The binder, an antibody Fv, covered a mostly loop-built surface of a translation initiation inhibitor. One target loop offered a nonpolar proline and valine, followed closely by a threonine and an acidic glutamate, and a helix supplied much of the remaining site. Every structure and every change in binding described here came from computation, and none was measured.

Target: MKREIIRVEPLSNWLERFKAPTSVVTRHGDTIYVSGLPPFDPVTGEVVHAPLERQTELVLEQLKLCVETAGSSLDNMLKCNVYCTSVEQFATVNAIYARYFPKDPLARIFVCVPAWPGHFDIEIDCIAAV

Starting Fv: VH: EVQLVESGGGLVQPKGSLKLSCAASGFTFSDDSMNWVRQAPGKGLEWVARIKRKYDNYVTYYADSVKDRFTISRDDSQSMLYLQMNNLKTEDTAMYYCVRSDFIYWGQGTSVTVSS VL: DIQMTQSPASLSASVGETVTITCRASGNIHKVLAWFQQKQGKSPQLLVYNANRLLDGVPSRFSGSGSGTQYSLKINSLQPEDFGSYYCQHFYEYPWTFGGGTKLEIK

Predicted structure:
Amino acid sequence: MKREIIRVEPLSNWLERFKAPTSVVTRHGDTIYVSGLPPFDPVTGEVVHAPLERQTELVLEQLKLCVETAGSSLDNMLKCNVYCTSVEQFATVNAIYARYFPKDPLARIFVCVPAWPGHFDIEIDCIAAV
Amino acid sequence: EVQLVESGGGLVQPKGSLKLSCAASGFTFSDDSMNWVRQAPGKGLEWVARIKRKYDNYVTYYADSVKDRFTISRDDSQSMLYLQMNNLKTEDTAMYYCVRSDFIYWGQGTSVTVSS
Amino acid sequence: DIQMTQSPASLSASVGETVTITCRASGNIHKVLAWFQQKQGKSPQLLVYNANRLLDGVPSRFSGSGSGTQYSLKINSLQPEDFGSYYCQHFYEYPWTFGGGTKLEIK
Repeated sequence: MKREIIRVEPLSNWLERFKAPTSVVTRHGDTIYVSGLPPFDPVTGEVVHAPLERQTELVLEQLKLCVETAGSSLDNMLKCNVYCTSVEQFATVNAIYARYFPKDPLARIFVCVPAWPGHFDIEIDCIAAV
Repeated sequence: EVQLVESGGGLVQPKGSLKLSCAASGFTFSDDSMNWVRQAPGKGLEWVARIKRKYDNYVTYYADSVKDRFTISRDDSQSMLYLQMNNLKTEDTAMYYCVRSDFIYWGQGTSVTVSS
Repeated sequence: DIQMTQSPASLSASVGETVTITCRASGNIHKVLAWFQQKQGKSPQLLVYNANRLLDGVPSRFSGSGSGTQYSLKINSLQPEDFGSYYCQHFYEYPWTFGGGTKLEIK
């Protein structure tokens, strides 16, 4: 069985502007894999730089859109990887993240990376069940 | 509260020049791209120009109708957006709106009339 | 350049009616489309973005739909405050063109 590519508009179009060799969502059997994406302005697709709270909300809303488009939901997510640029961001990110996963939280890692090829502070990817 | 206040409109003769200003407050201006949109009397909306923020190297974009005649610029230290309009034509007669990156916040507009 | 063809140019309707305004793009804009309302003498106001996402505070009687090149704004149960002009705009590629507008008038 080959992996299925699931486009999630407008995110798939915005990701193509970066010319990265990346699909927004792939599916194999009952498992959905969602890419980490920059925090896009939801009207224009411009990457949002600050504040961190807004970036965190945007990337979580993008995950929700992706899993729902693929036939899943927040409740069926299994694992998140959270990437930020500083350990000082941990408390702020967690406060917002907890609003999306208030009960029985996912398997998760939180790590810091030096930077992306853009000016933003957070990406989150996930694995979900159908 | 987010505010965008345009100024500098007025009556100008064809082939003349005019510089519009937009004072921004209530948000971190340097974090946002900015736009000009215009509306001729009794007509529809036309996007005119956009300038991106410093992180995007202040890249600019223009509508074909104004390219090479209009120059969009910004001063982040004073939270000001500008539109330098040269070689004006009667078809440039319009209300000119300052518009934030998200297109949610618009100014009240400043009127430009190009007439002999 | 992608051109937006908006129809109808004008529309008369009564309070309580349901109306639909359409925009057709000259190329695929991948749902990167917004709808604006403009009342006489006022600045435009964003209603819908990404084709079908309602801005917070916009009444639920407004809804957007479409994909590819065909997009619509539907207004259920028209209210007196809904009369004015409506514009679509795409944000897919520069220039970010508007549709020609629809003037919605009370019958």

HC and LC mark the binder's heavy and light chains, and residues without a prefix are the target's. Numbering runs sequentially along each chain and follows no antibody scheme.

At the start, HC R50 formed a salt bridge with E46 and HC S33 hydrogen-bonded to it, with the like-charged HC D56 nearby. HC R53 reached the V47 backbone, and HC Y55 lay against H49 and H119. LC Y49, LC F91 and LC W96 together covered P42 to T44, while LC H30, LC N50 and LC Y92 met the stretch from E9 to R17.

## Mutant 1: HC S33A + LC F91D

With HC S33A + LC F91D, computed binding went down sharply. HC S33 had hydrogen-bonded to E46, and LC F91 had rested on V43 and T44, its backbone bonding to R17. The mutant could not be placed reliably on the target. Deleting a hydroxyl and putting a charge against a largely nonpolar patch were both plausible costs, but their shares could not be separated. The starting Fv remained the parent sequence.

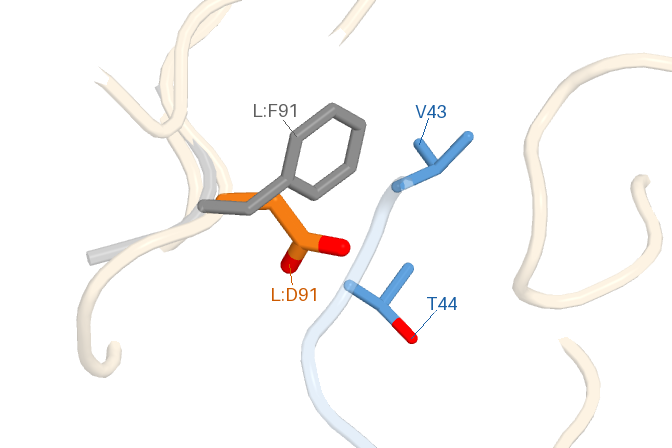
LC F91D near target V43 and T44, overlaid on the parent's pose, with the old side chain gray, the new one orange and target residues blue. Each close-up shows one of several predicted models, with close polar atoms joined by dashes; some don't hold up in repeat predictions, and the text doesn't count them.

## Mutant 2: HC Y55F

HC Y55F left computed binding essentially unchanged. In CDR-H2, the tyrosine had contacted H49 and H119, whereas phenylalanine kept only H119. The hydroxyl apparently contributed little, and the replacement was not kept.

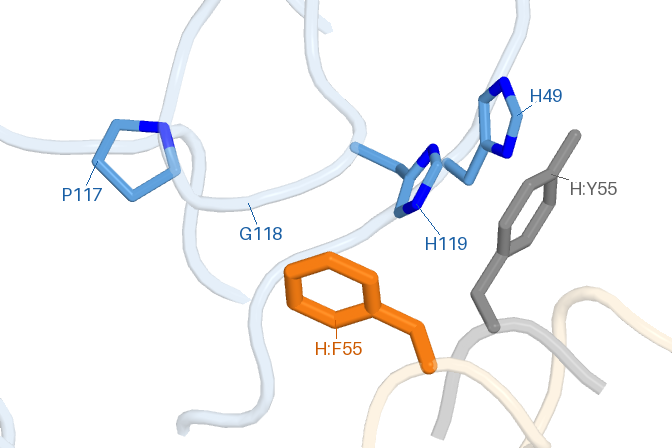
HC Y55F beside target H49, P117, G118 and H119.

## Mutant 3: LC Y92S

Computed binding went up with LC Y92S. The CDR-L3 tyrosine had leaned on N13 and made a backbone hydrogen bond to R17, while serine only grazed both. In CDR-L1, however, LC K31 gained contact with E9 and LC V32 with W14. Removing the bulky ring may have let that neighbouring loop settle against the helix. This mutant became the parent sequence.

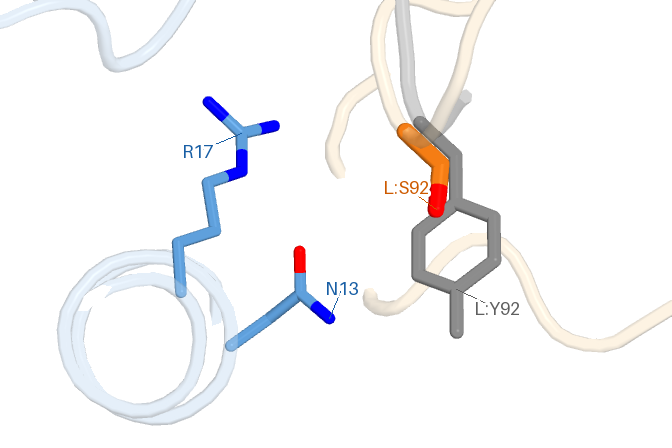
LC Y92S with target N13 and R17.

## Mutant 4: HC S101I + LC N50F

HC S101I + LC N50F sent computed binding far down, and the pair was dropped. HC S101 in CDR-H3 had only skimmed D41 and T44, but LC N50 in CDR-L2 had sat against P10 and hydrogen-bonded to the P42 backbone. No dependable complex emerged for the mutant. A phenylalanine side chain cannot make such a bond, and either larger residue might have crowded the target loop.

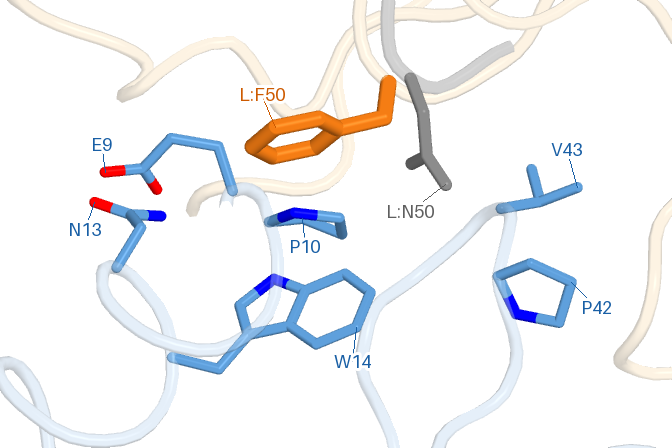
LC N50F among target E9, P10, N13, W14, P42 and V43.

## Mutant 5: HC F103H + LC H30Y

Computed binding held steady with HC F103H + LC H30Y. Histidine at HC 103, in CDR-H3, retained little of the phenylalanine's contact with T44. Tyrosine at LC 30 still lay against E9 and N13 but lost the hydrogen bond to E9. A new hydrogen bond from HC S101 to E46 may have offset these losses. The parent sequence stayed as it was.

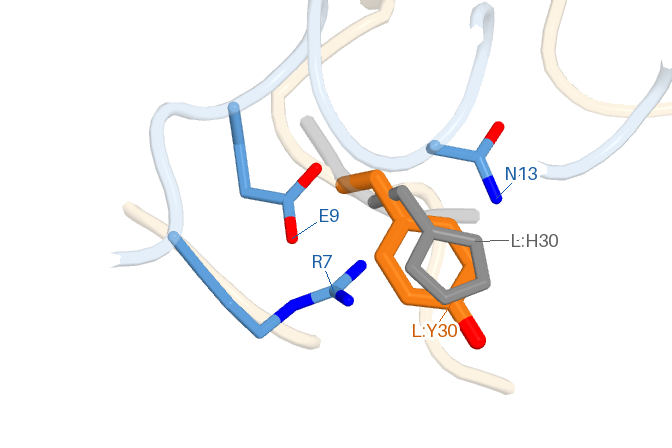
LC H30Y near target R7, E9 and N13.

## Mutant 6: HC F103M

HC F103M brought computed binding down and was set aside. The phenylalanine had pressed on T44, whereas methionine merely brushed V43. The light chain also lost contact between LC V32 and W14 and between LC F91 and T44. Since histidine had been tolerated in mutant 5, a flat ring here may have supported the surrounding interface better than a flexible chain.

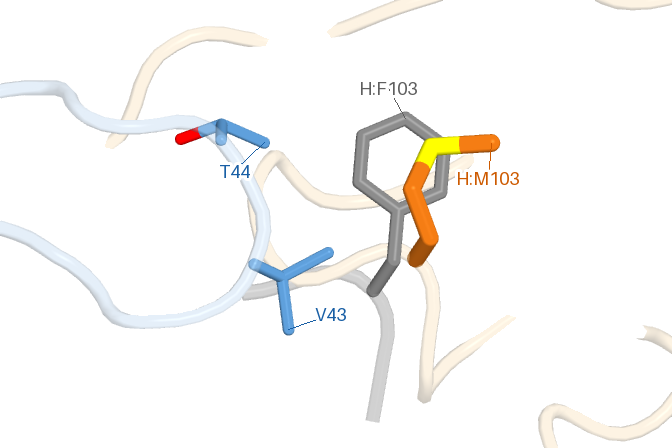
HC F103M next to target V43 and T44.

## Mutant 7: HC K52V + HC S101Y

After HC K52V + HC S101Y, computed binding stayed about level. In the parent sequence, HC K52 in CDR-H2 formed a salt bridge with E46, and valine found no lasting partner. Tyrosine at HC 101 lay against D41 and E46, where serine had hardly reached the target. Added packing may have compensated for the lost charge pair. Neither replacement was carried forward.

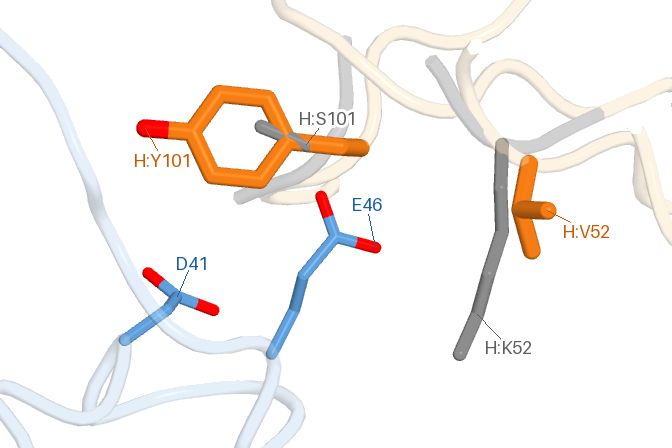
HC S101Y and HC K52V around target D41 and E46.

## Mutant 8: HC D31P + LC S92T

With HC D31P + LC S92T, computed binding went up, and both entered the parent sequence. Proline in CDR-H1 contacted H49 as aspartate had, while threonine at LC 92 restored the backbone hydrogen bond to R17. Proline may have stiffened its loop and usefully removed a negative charge facing an acidic region, and the branched threonine may have positioned the CDR-L3 backbone. Neither was tested alone.

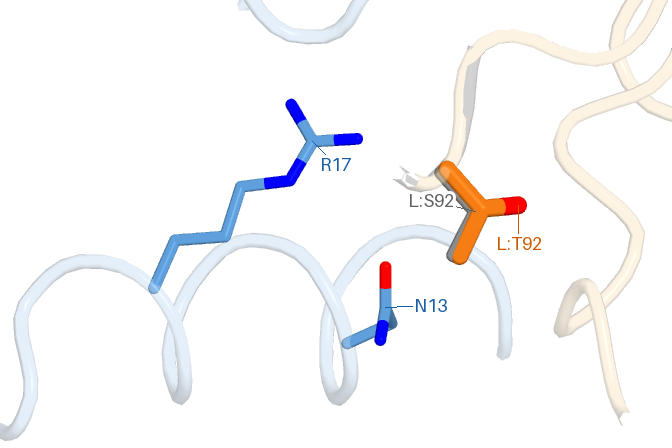
LC S92T beside target N13 and R17.

## Mutant 9: LC Y49L

Computed binding went down steeply with LC Y49L, so the tyrosine stayed. Leucine at this framework position touched P42 and V43 just as tyrosine had, leaving the loss unexplained by the contacts. Aromatic rings often stack well on proline, which leucine may have failed to reproduce.

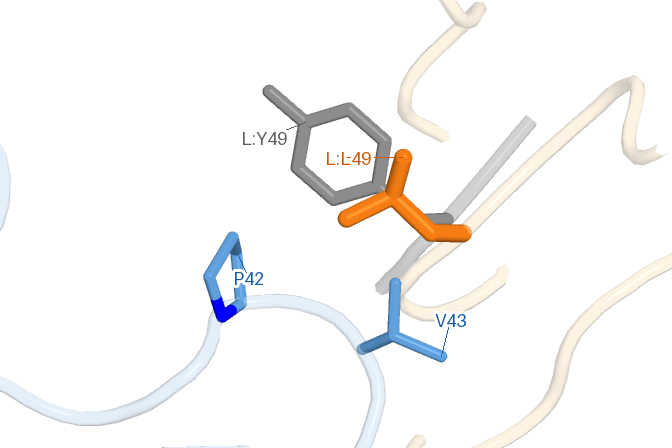
LC Y49L against target P42 and V43.

## Mutant 10: HC R50Y + LC W96N

HC R50Y + LC W96N drove computed binding down by a wide margin and was discarded. At HC 50, the salt bridge to E46 became a hydrogen bond, and asparagine at LC 96 gave up the tryptophan's contact with T44. HC K52 also lost its salt bridge, HC F103 left T44, and LC V32 shifted from W14 to N13. Together the replacements seemed to unsettle both the charge pairing and the aromatic cover of the target loop.

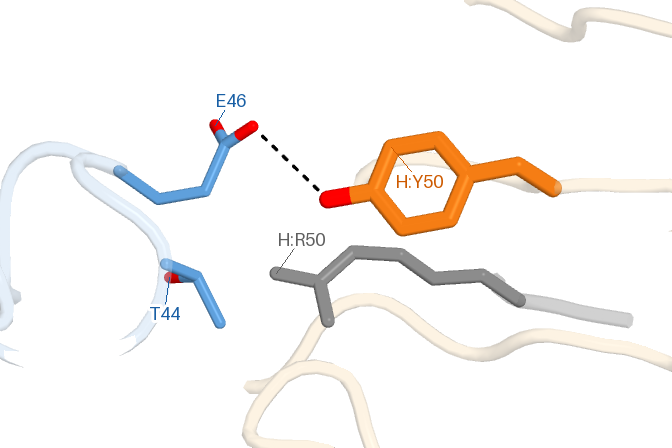
HC R50Y with target T44 and E46.

## Mutant 11: HC F103Y + LC F91L

For HC F103Y + LC F91L, computed binding went down. Tyrosine at HC 103 scarcely met T44, and leucine at LC 91 kept the backbone bond to R17 but no longer covered V43 and T44. LC V32 lost W14, although HC K52 gained packing against E46. Thinner coverage of T44 was a likely cost, to which either replacement could have contributed. Both phenylalanines were retained.

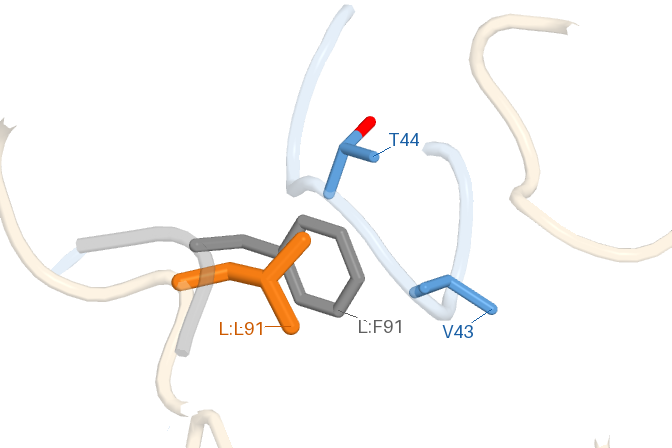
LC F91L near target V43 and T44.

## Mutant 12: HC D102Y + LC Y49D

Computed binding went a long way down with HC D102Y + LC Y49D, leaving the parent sequence in place. HC D102 in CDR-H3 had made only glancing contact with D41 and V43, while LC Y49 had covered P42 and V43. The mutant's placement was too uncertain to assign contacts. Aspartate would suit that nonpolar patch poorly, though added bulk at HC 102 could also have mattered.

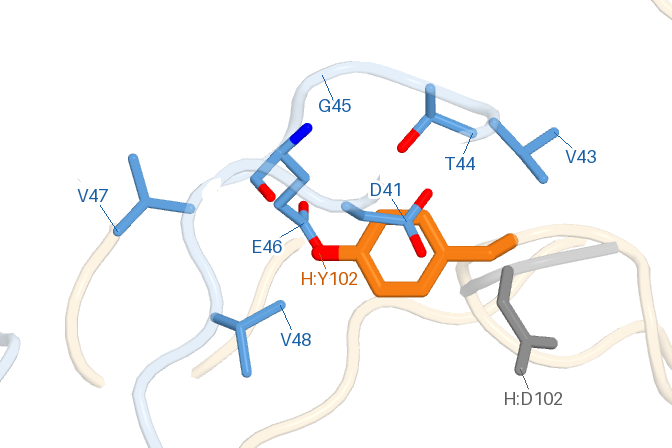
HC D102Y overlaid on the parent's pose, with target D41 and V43 through V48.

## Mutant 13: LC Y49W

LC Y49W took computed binding down heavily and was rejected. The tyrosine had fitted against P42 and V43, but tryptophan yielded no trustworthy bound arrangement. Taken with the leucine result, this suggested that neither hydrophobicity nor aromaticity sufficed, and that tyrosine's particular size, shape or hydroxyl mattered.

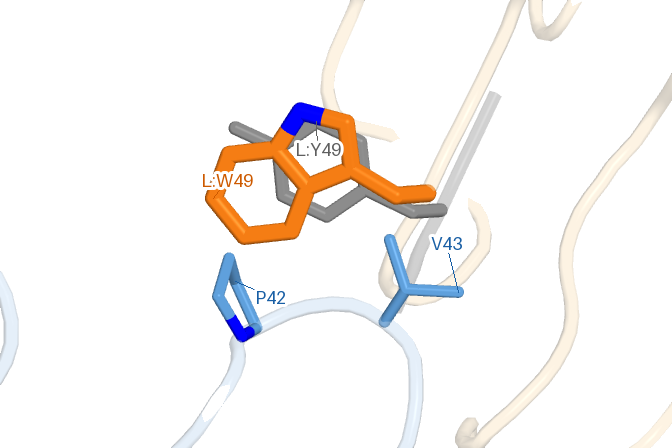
LC Y49W beside target P42 and V43.

## Mutant 14: HC Y55F + LC T92V

HC Y55F + LC T92V moved computed binding up, and both were kept. Phenylalanine preserved the contacts with H49 and H119. Valine lost the backbone bond to R17 and only lightly touched N13 and R17, so the contacts did not account for the gain. The neutral result of HC Y55F alone hinted at the valine, but that test had used a different parent sequence.

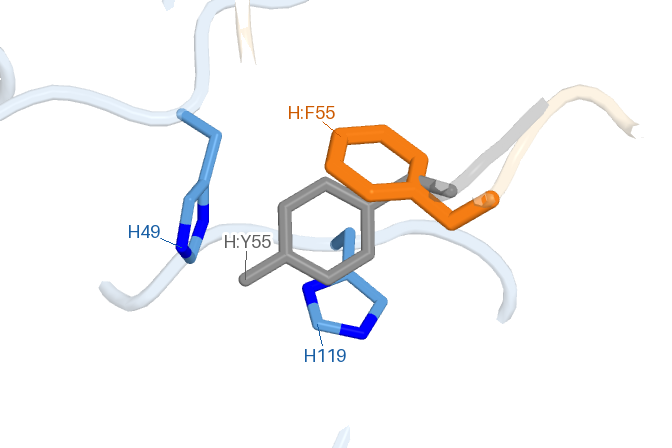
HC Y55F with target H49 and H119.

## The best design and what the predictions favored

Mutant 14 was the best overall. It differed from the start by HC D31P + HC Y55F + LC Y92V, and its computed binding was far higher.

Final Fv: VH: EVQLVESGGGLVQPKGSLKLSCAASGFTFSPDSMNWVRQAPGKGLEWVARIKRKFDNYVTYYADSVKDRFTISRDDSQSMLYLQMNNLKTEDTAMYYCVRSDFIYWGQGTSVTVSS VL: DIQMTQSPASLSASVGETVTITCRASGNIHKVLAWFQQKQGKSPQLLVYNANRLLDGVPSRFSGSGSGTQYSLKINSLQPEDFGSYYCQHFVEYPWTFGGGTKLEIK

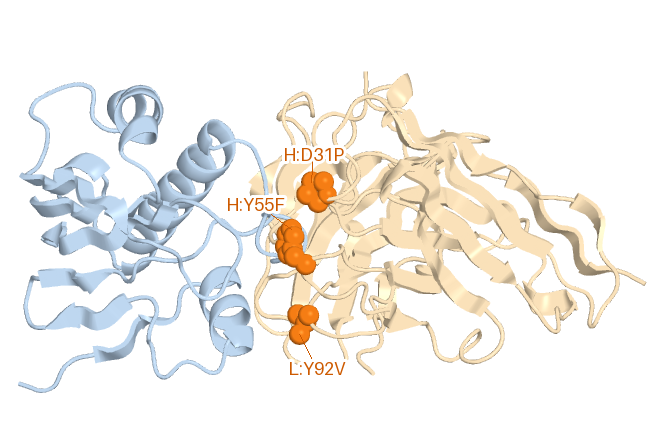
The whole final complex, with the target pale blue, the binder pale orange and side chains that differ from the start as orange spheres.

The predictions favored a binder that held the target loop through both charge and aromatic packing. E46 was met by the positive HC R50, HC K52 and HC R53 and the hydroxyl of HC S33, although HC K52 could be given up alongside HC S101Y. P42, V43 and T44 were best covered by LC Y49, LC F91, LC W96 and HC F103, with the small amide of LC N50 bonding to the P42 backbone. Single replacements supported this directly only at LC 49 and HC 103, and the remaining evidence came from paired changes and modelled contacts.

The predicted gains lay around that core. At LC 92, facing N13 and R17, a compact side chain did better than tyrosine, with threonine and then valine appearing in improved pairs. Near H49, proline at HC 31 and phenylalanine at HC 55 suited the site. The predictions argued against exchanging LC Y49 even for another hydrophobic residue, against a flexible chain at HC 103, and against combinations that put acidic or small polar residues in place of the light-chain rings covering P42 to T44.